The target was the alpha subunit of prefoldin from the TACK group of archaea; the chain used may be one domain of it. Prefoldin is a chaperone that holds unfolded proteins and passes them on to chaperonins. The binder was a minibinder of 64 residues.

Target sequence: MSEDNIAFLQSLYKYLLDEYNRLNLLKSDLERSIETLKALSKSSEENIGPLILPISTFISLFVEAAKAREVLVLMGGNVYAKMGPEEALKQMKERLEEVNEGIREVSNNLAKVQIELENAQRMVRRAR

Starting binder sequence: MFSSFLDDEGFIRFIAKIFLSIEERLERHEEDGESGDPEEAKALLKLWLKMKKMLKRMMKERRR

Structure prediction before any mutation:
């Protein structure tokens, strides 16, 4: 009974920790996307380069100069939307805010589960 | 102070919220079909079942 409660809380903690780590990786990816889009918007003169564009593990393109008028934004389910850098930037910032809210929520949940896990462990040590 | 989380209404609501979040993730895994990670789906289902059992226990304890 008490050991089942501890095992449950440990499983829950692991789940939340994994989610926290996933959200932080997503946050980093969004932040890099935002920085790239800012650079594309700043270079509205349509001359960016040189670039290295990865195609696969084995091959990357070397592009001396490029005009980046539109980007492909992943919408989900392997579906992409083509849009300008300004609209893409707005969408990435909105996603970043959603991710930041998720991180705050998971952090709060981790703290709550940690407290309950400590309480449950204390009860087992005191039980006779 | 000793605290049993099984009869704490605030903690029950917290667990129910996480339970619903896991259900949403399981639904997304079904929509992804074969492209989803089968080991992740298995782990999520195991946790979902543990949480369902725990919520059932918590509701039973509150009736006392």
């Amino acid at each position: 009974m008490s050991e089942d409660n501890i095992a449950f809380l440990q499983s829950l903690y692991k789940y939340l920790l994994d989610e926290y780590n996933r959200l932080n990786l997503l946050k980093s990816d969004l932040e890099r996307s935002i920085e790239t889009l800012k650079a594309l918007s700043k270079s509205s003169e349509e001359n960016i380069g040189p670039l290295i564009l990865p195609i696969s593990t084995f091959i990357s393109l070397f592009v001396e100069a490029a005009k980046a008028r539109e980007v492909l934004v992943l919408m989900g389910g392997n579906v992409y939307a083509k849009m300008g850098p300004e609209e893409a930037l707005k969408q990435m910032k909105e996603r970043l805010e959603e991710v930041n809210e998720g991180i705050r929520e998971v952090s709060n949940n981790l703290a709550k589960v940690q407290i309950e896990l400590e309480n449950a462990q204390r009860m087992v040590r005191r039980a006779r | 102070m000793f605290s049993s989380f099984l009869d704490d209404e605030g903690f029950i609501r917290f667990i129910a919220k996480i339970f619903l979040s896991i259900e949403e993730r399981l639904e997304r895994h079904e929509e992804d079909g074969e492209s989803g990670d089968p080991e992740e789906a298995k782990a999520l289902l195991k946790l979902w079942l543990k949480m369902k059992k725990m919520l059932k226990r918590m509701m039973k304890e509150r009736r006392r």

The site lay on two target helices. One, near the N-terminus, offered a largely nonpolar strip (F8, L9, L12, Y15, L16) edged by N5, S11, E19 and R22. The other, near the C-terminus, offered E105, N109, K112, V113 and E116, with M123 further along. In the starting model, the binder's loop residue F5 and helix 1 residue F11 both lay against target L9 and E116, while F14 covered N109, K112 and V113. Further along helix 1, I15, I18 and I22 followed the nonpolar strip from F8 to Y15. On helix 2, L44, L47, M51 and M54 covered the same strip from the other side. Charged binder residues framed this core: K17 paired with target E105 and R25 with E19, though D8 sat close to E116, a like charge. All of these structures, and every binding outcome below, were estimated computationally and have not been measured.

The first mutant was M54Y on binder helix 2, with predicted affinity decreased relative to the baseline, so the starting design was kept. M54 had rested against target F8. The mutant gave no reliable predicted pose, so the contacts of Y54 could not be read. A plausible reason is that the bulkier, more rigid tyrosine fitted less easily beside F8 than the flexible methionine had.

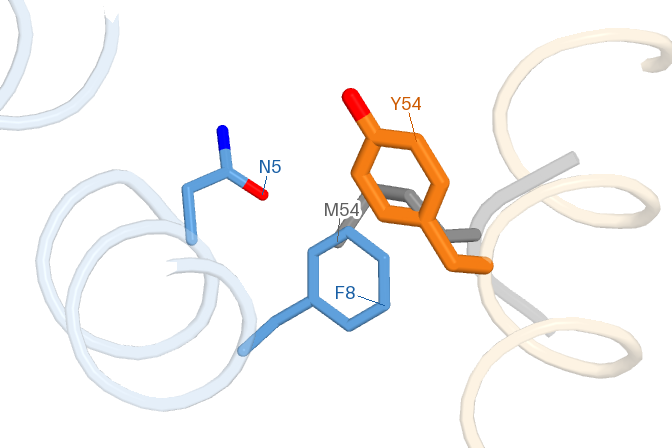
Close-up of M54Y, with the old side chain in gray, the new one in orange, and target residues N5 and F8 in blue. Throughout, dashed lines are the polar contacts of just the one model drawn; the text goes by what most predictions agree on, which may be fewer bonds.

The next mutant combined E24A and R25K on helix 1 with L47F and M51V on helix 2. Our model estimated that this set boosted binding, and it became the new baseline. F47 kept the contacts of L47 with target S11 and Y15 and added L12. K25 kept the salt bridge to E19 and gained a hydrogen bond to Y15, although it also lay near R22, a like charge. V51 still touched F8 but no longer L12, and position 24 had no steady target contact before or after. Elsewhere, L44 lost its contact with Y15, and K50 its hydrogen bond to S11. The broader aromatic surface at 47 may have helped, but the four mutations were not separated.

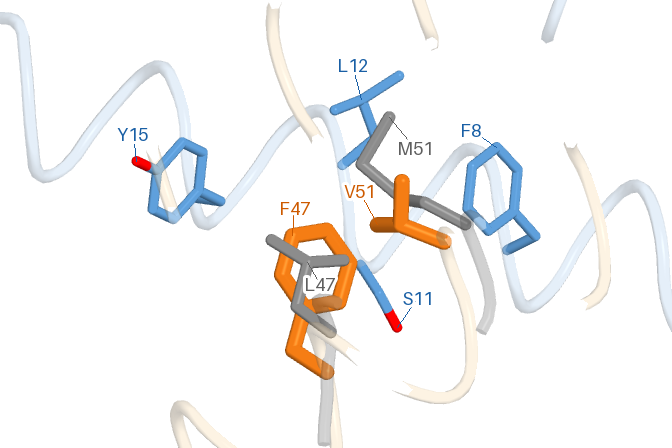
Close-up of L47F and M51V, with target residues F8, S11, L12 and Y15.

K17R, on helix 1, was tried alone. The mutant looked like neither a better nor a worse binder than the baseline by prediction, and K17 was retained. Both side chains formed a salt bridge with target E105. Arginine also came close to K112, a like charge. The preserved positive charge probably accounts for the similar result.

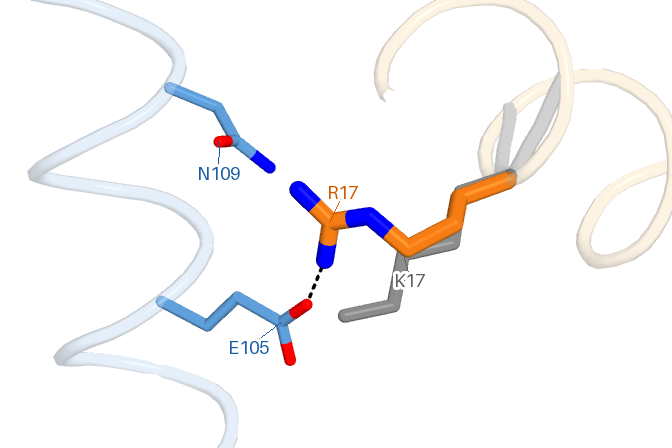
Close-up of K17R, with target residues E105 and N109.

F11W on helix 1 was then paired with F47Y on helix 2. Predicted binding after these mutations was stronger, and the pair was carried forward. F11 had been touching only target E116 in this baseline, whereas W11 reached K112, V113 and E116. Y47 kept Y15 but gave up S11 and L12. Around them, K50 regained its hydrogen bond to S11, and F14 exchanged a contact with L12 for one with K112. The larger aromatic surface of tryptophan was a likely contributor, though this mutant alone could not divide the credit.

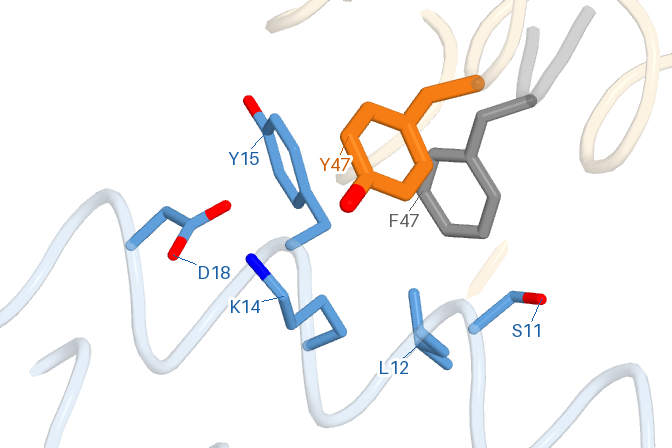
Close-up of F47Y, with target residues S11, L12, K14, Y15 and D18.

A16K placed a lysine on helix 1 where the baseline had an alanine. The mutant's predicted grip on the target was far looser than before, and A16 was kept. A16 had made no steady target contact, and the mutant had no dependable pose, so the contacts did not explain the size of the loss. The long, charged side chain may have been poorly accommodated where a small nonpolar one had been.

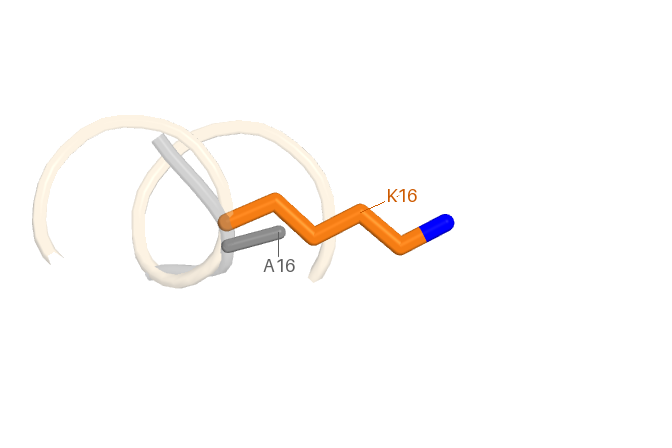
Close-up of A16K, with no target residue near enough to be drawn.

K25R and E27K, both on helix 1, were tested together; predicted affinity was matched to the baseline, which stayed unchanged. R25 held the salt bridge to target E19 but lost the lysine's hydrogen bond to Y15, and it remained near R22. Position 27 had no steady target contact with either residue. The result was consistent with the positive charge facing E19 mattering more than the exact side chain that carried it.

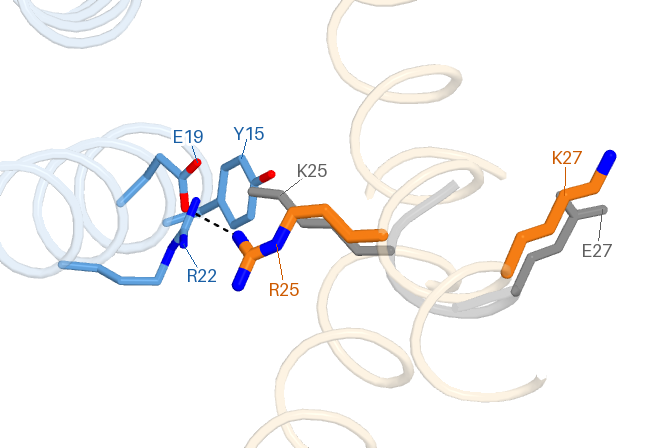
Close-up of K25R and E27K, with target residues Y15, E19 and R22.

S3K in the N-terminal loop was combined with W11F on helix 1. Our model estimated that the pair diminished binding, and neither mutation was adopted. S3 had only grazed target E116 and M123, and K3 made no steady contact. F11 touched L9 and E116 but lost the K112 and V113 contacts of W11, while K25 gained some contact with E19. The smaller aromatic ring offered less surface to the C-terminal helix, which may explain the drop, although S3K had changed at the same time.

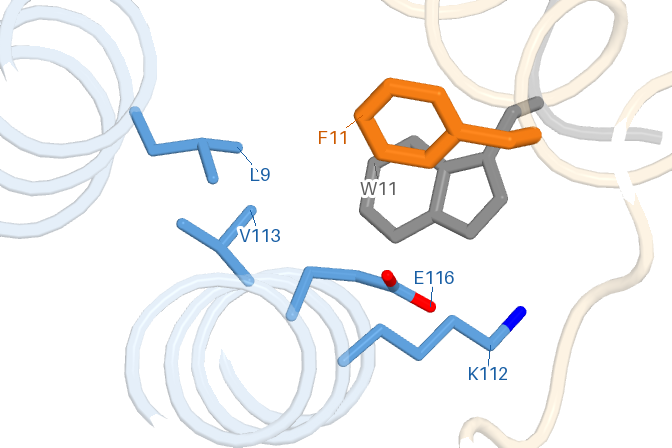
Close-up of W11F, with target residues L9, K112, V113 and E116.

W11D tested an acid at the same helix 1 position. This mutant looked like a worse binder than the baseline by prediction, and W11 remained. The contacts with target K112, V113 and E116 all disappeared, D11 made no steady contact, and the binder settled in a different pose. Aspartate could not replace the lost aromatic surface, and its negative charge was a poor match for nearby E116, which probably disfavored the original arrangement.

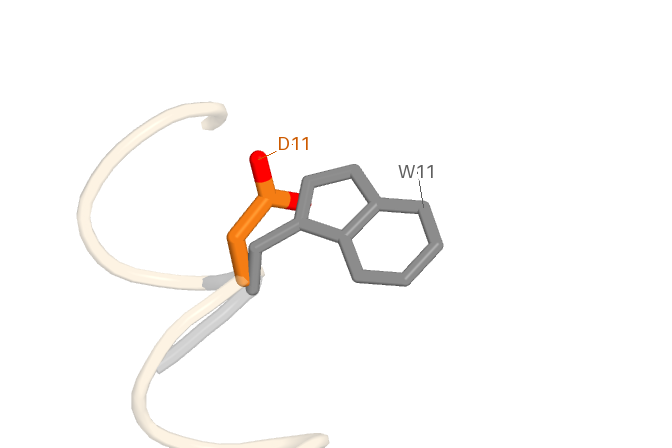
Close-up of W11D, with the old binder laid onto the new pose and no target residue near enough to be drawn.

F2R in the N-terminal loop was joined with I22F on helix 1. Predicted binding after both mutations was far weaker, and they were dropped. F2 had made slight contact with target S2, N5 and M123, and I22 had rested on Y15. No trustworthy pose emerged for the mutant, so the new contacts were unknown. Losing a nonpolar side chain at 2 and adding bulk at 22 could each have contributed, and the pair did not show which mattered more.

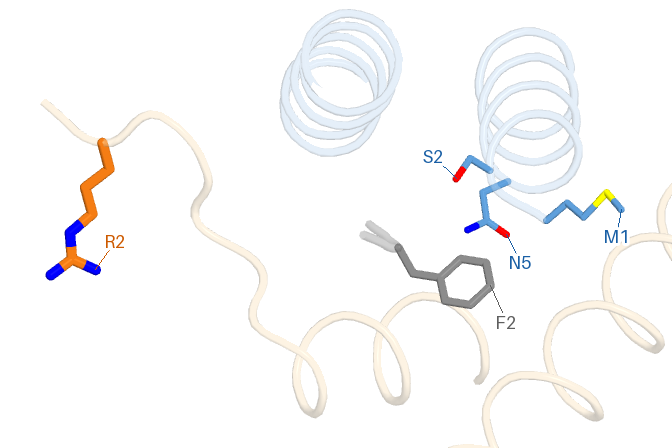
Close-up of F2R, with the mutant laid onto the earlier design's pose and target residues M1, S2 and N5.

I22S then changed position 22 alone. The mutant's predicted grip on the target was far looser than before, and I22 was retained. I22 had lain against target Y15; the serine mutant again lacked a reliable pose. Serine is small and polar, so it probably could not supply the nonpolar contact that isoleucine had made with the tyrosine ring.

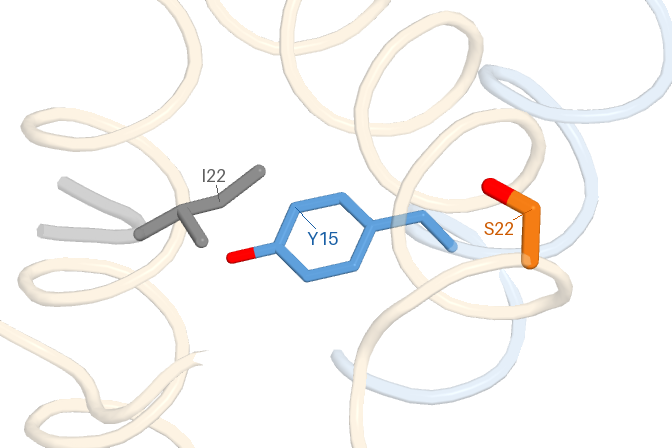
Close-up of I22S, with the mutant laid onto the earlier design's pose and target residue Y15.

F14M exchanged an aromatic residue on helix 1 for a flexible, nonpolar one. Predicted affinity increased relative to the baseline, and M14 was carried forward. F14 had touched target N109, K112 and V113, whereas M14 kept only N109. The contact list therefore did not explain the gain, and it showed that fewer listed contacts need not mean a weaker prediction.

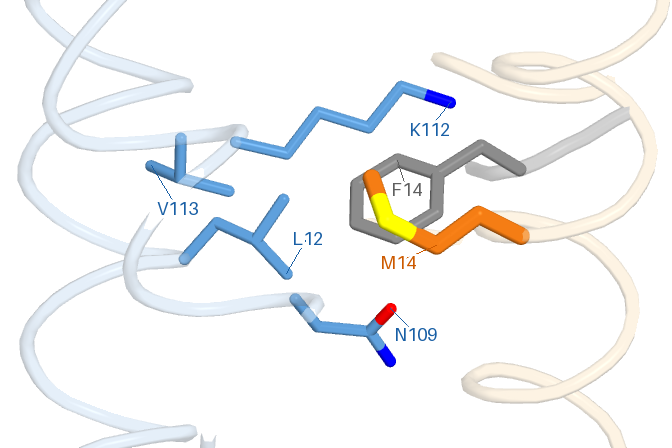
Close-up of F14M, with target residues L12, N109, K112 and V113.

K50A removed a long, charged side chain from helix 2. Our model estimated that the mutation did not change binding, and K50 was left in place. The lysine's hydrogen bond to target S11 was lost, and A50 made only slight contact with F8 and S11. That hydrogen bond therefore appeared to contribute little on balance.

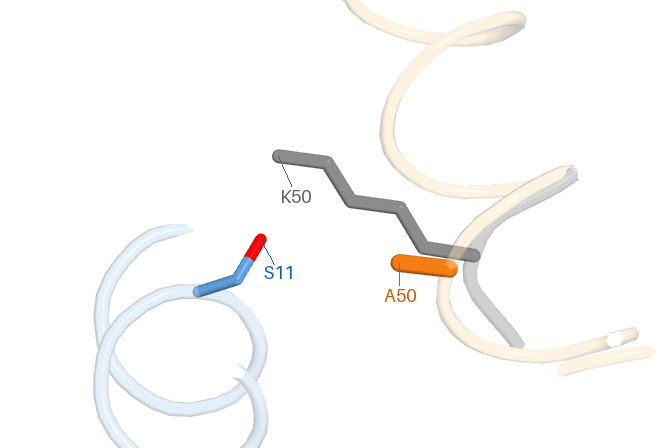
Close-up of K50A, with target residue S11.

S3K was now tested by itself in the N-terminal loop. The mutant looked like neither a better nor a worse binder than the baseline by prediction, and S3 stayed. Serine had only brushed target E116, and lysine made no steady contact despite its opposite charge. With so little contact on either side of the change, a neutral result was unsurprising.

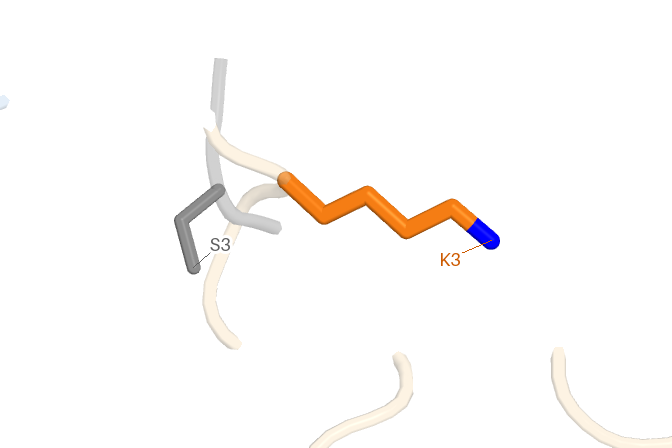
Close-up of S3K, with no target residue near enough to be drawn.

L44A shortened a nonpolar side chain on helix 2. Predicted binding after the mutation was far weaker, and L44 was kept. L44 had touched target Y15 only lightly, and the mutant had no dependable pose. So slight a contact did not account for so large a loss; the leucine may also have supported the binder's own packing, which alanine would fill less well.

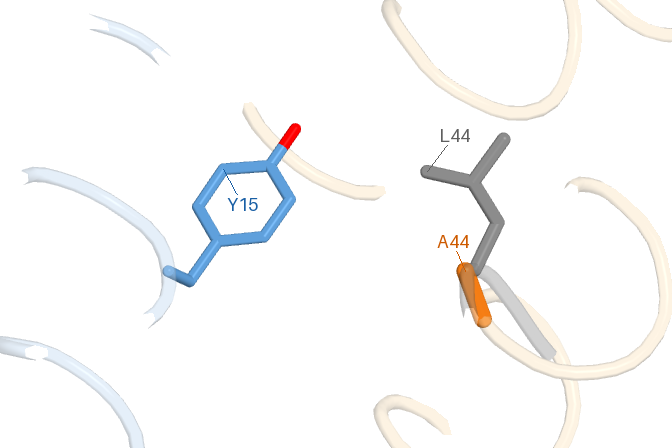
Close-up of L44A, with target residue Y15.

F5K and L6Q in the loop, W11F on helix 1 and R57K on helix 2 were introduced together. The mutant's predicted grip on the target was far looser than before, and the baseline was unchanged. K5 lost the contacts of F5 with target N5, L9 and E116. Q6 lost a slight contact with N5, and K57 lost the arginine's hydrogen bond to that same residue. F11 kept L9 and E116 but not K112 or V113. New contacts from M1 to N5, F2 to E116 and I18 to L16 did not compensate. Loss of nonpolar surface was a likely factor, but the four mutations could not be ranked.

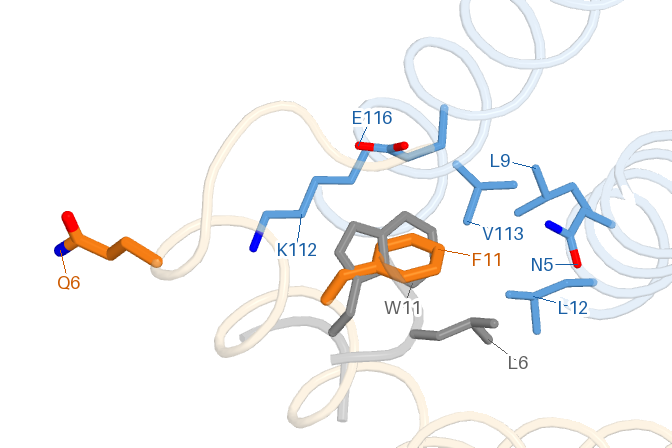
Close-up of W11F and L6Q, with target residues N5, L9, L12, K112, V113 and E116.

Y47F removed only the tyrosine's hydroxyl on helix 2. Predicted affinity was matched to the baseline, and Y47 was retained. F47 kept target S11 and Y15 and added L12, while K50 lost its hydrogen bond to S11. Both residues presented an aromatic ring to Y15, which probably explains why they were interchangeable.

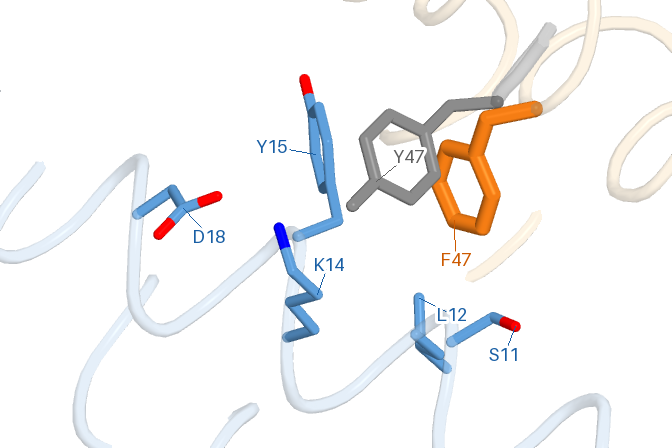
Close-up of Y47F, with target residues S11, L12, K14, Y15 and D18.

The overall best was therefore the F14M mutant, which also carried F11W, E24A, R25K, L47Y and M51V relative to the start. It was predicted to bind far better than the starting design, with a confidently modelled interface.

Final binder sequence: MFSSFLDDEGWIRMIAKIFLSIEAKLERHEEDGESGDPEEAKALLKYWLKVKKMLKRMMKERRR

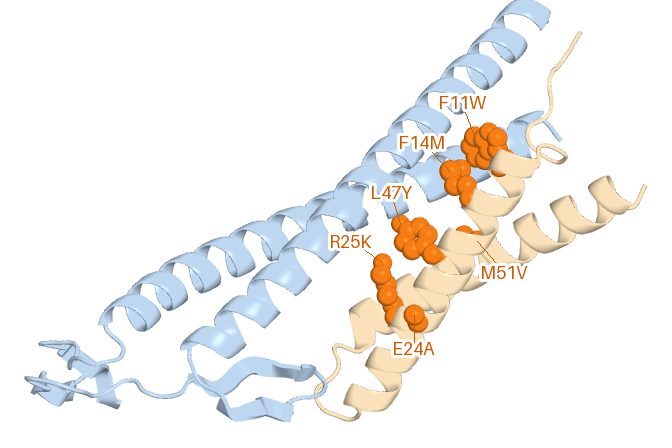
The whole final complex, with the target in pale blue, the binder in pale orange, and the side chains that differ from the start as orange spheres.

Taken together, the predictions favored a nonpolar core with positive charges at its edge. Against the target's C-terminal helix, position 11 favored a large aromatic. Tryptophan reached K112, V113 and E116, and aspartate there was predicted to be worse. Phenylalanine was worse in both sets that included it; because S3K alone was neutral, the first of those losses pointed to W11F. Position 14 favored methionine over phenylalanine, for reasons the contacts left open.

Along the N-terminal helix, I22 was best left as isoleucine beside Y15: serine was far worse, and phenylalanine failed in company with F2R. L44 was also best kept, and M54 was favored over tyrosine near F8. Position 47 accepted either tyrosine or phenylalanine against Y15. In the loop, F5 covered N5, L9 and E116, but its importance was supported only by a combined mutant.

At the edge, a positive side chain was suitable at 17, facing E105, and at 25, facing E19; lysine and arginine performed alike at 17, and apparently at 25. The K50 hydrogen bond to S11 seemed dispensable. The changes to avoid were a lysine at 16, an acid at 11, and small or polar replacements at the nonpolar positions 22 and 44.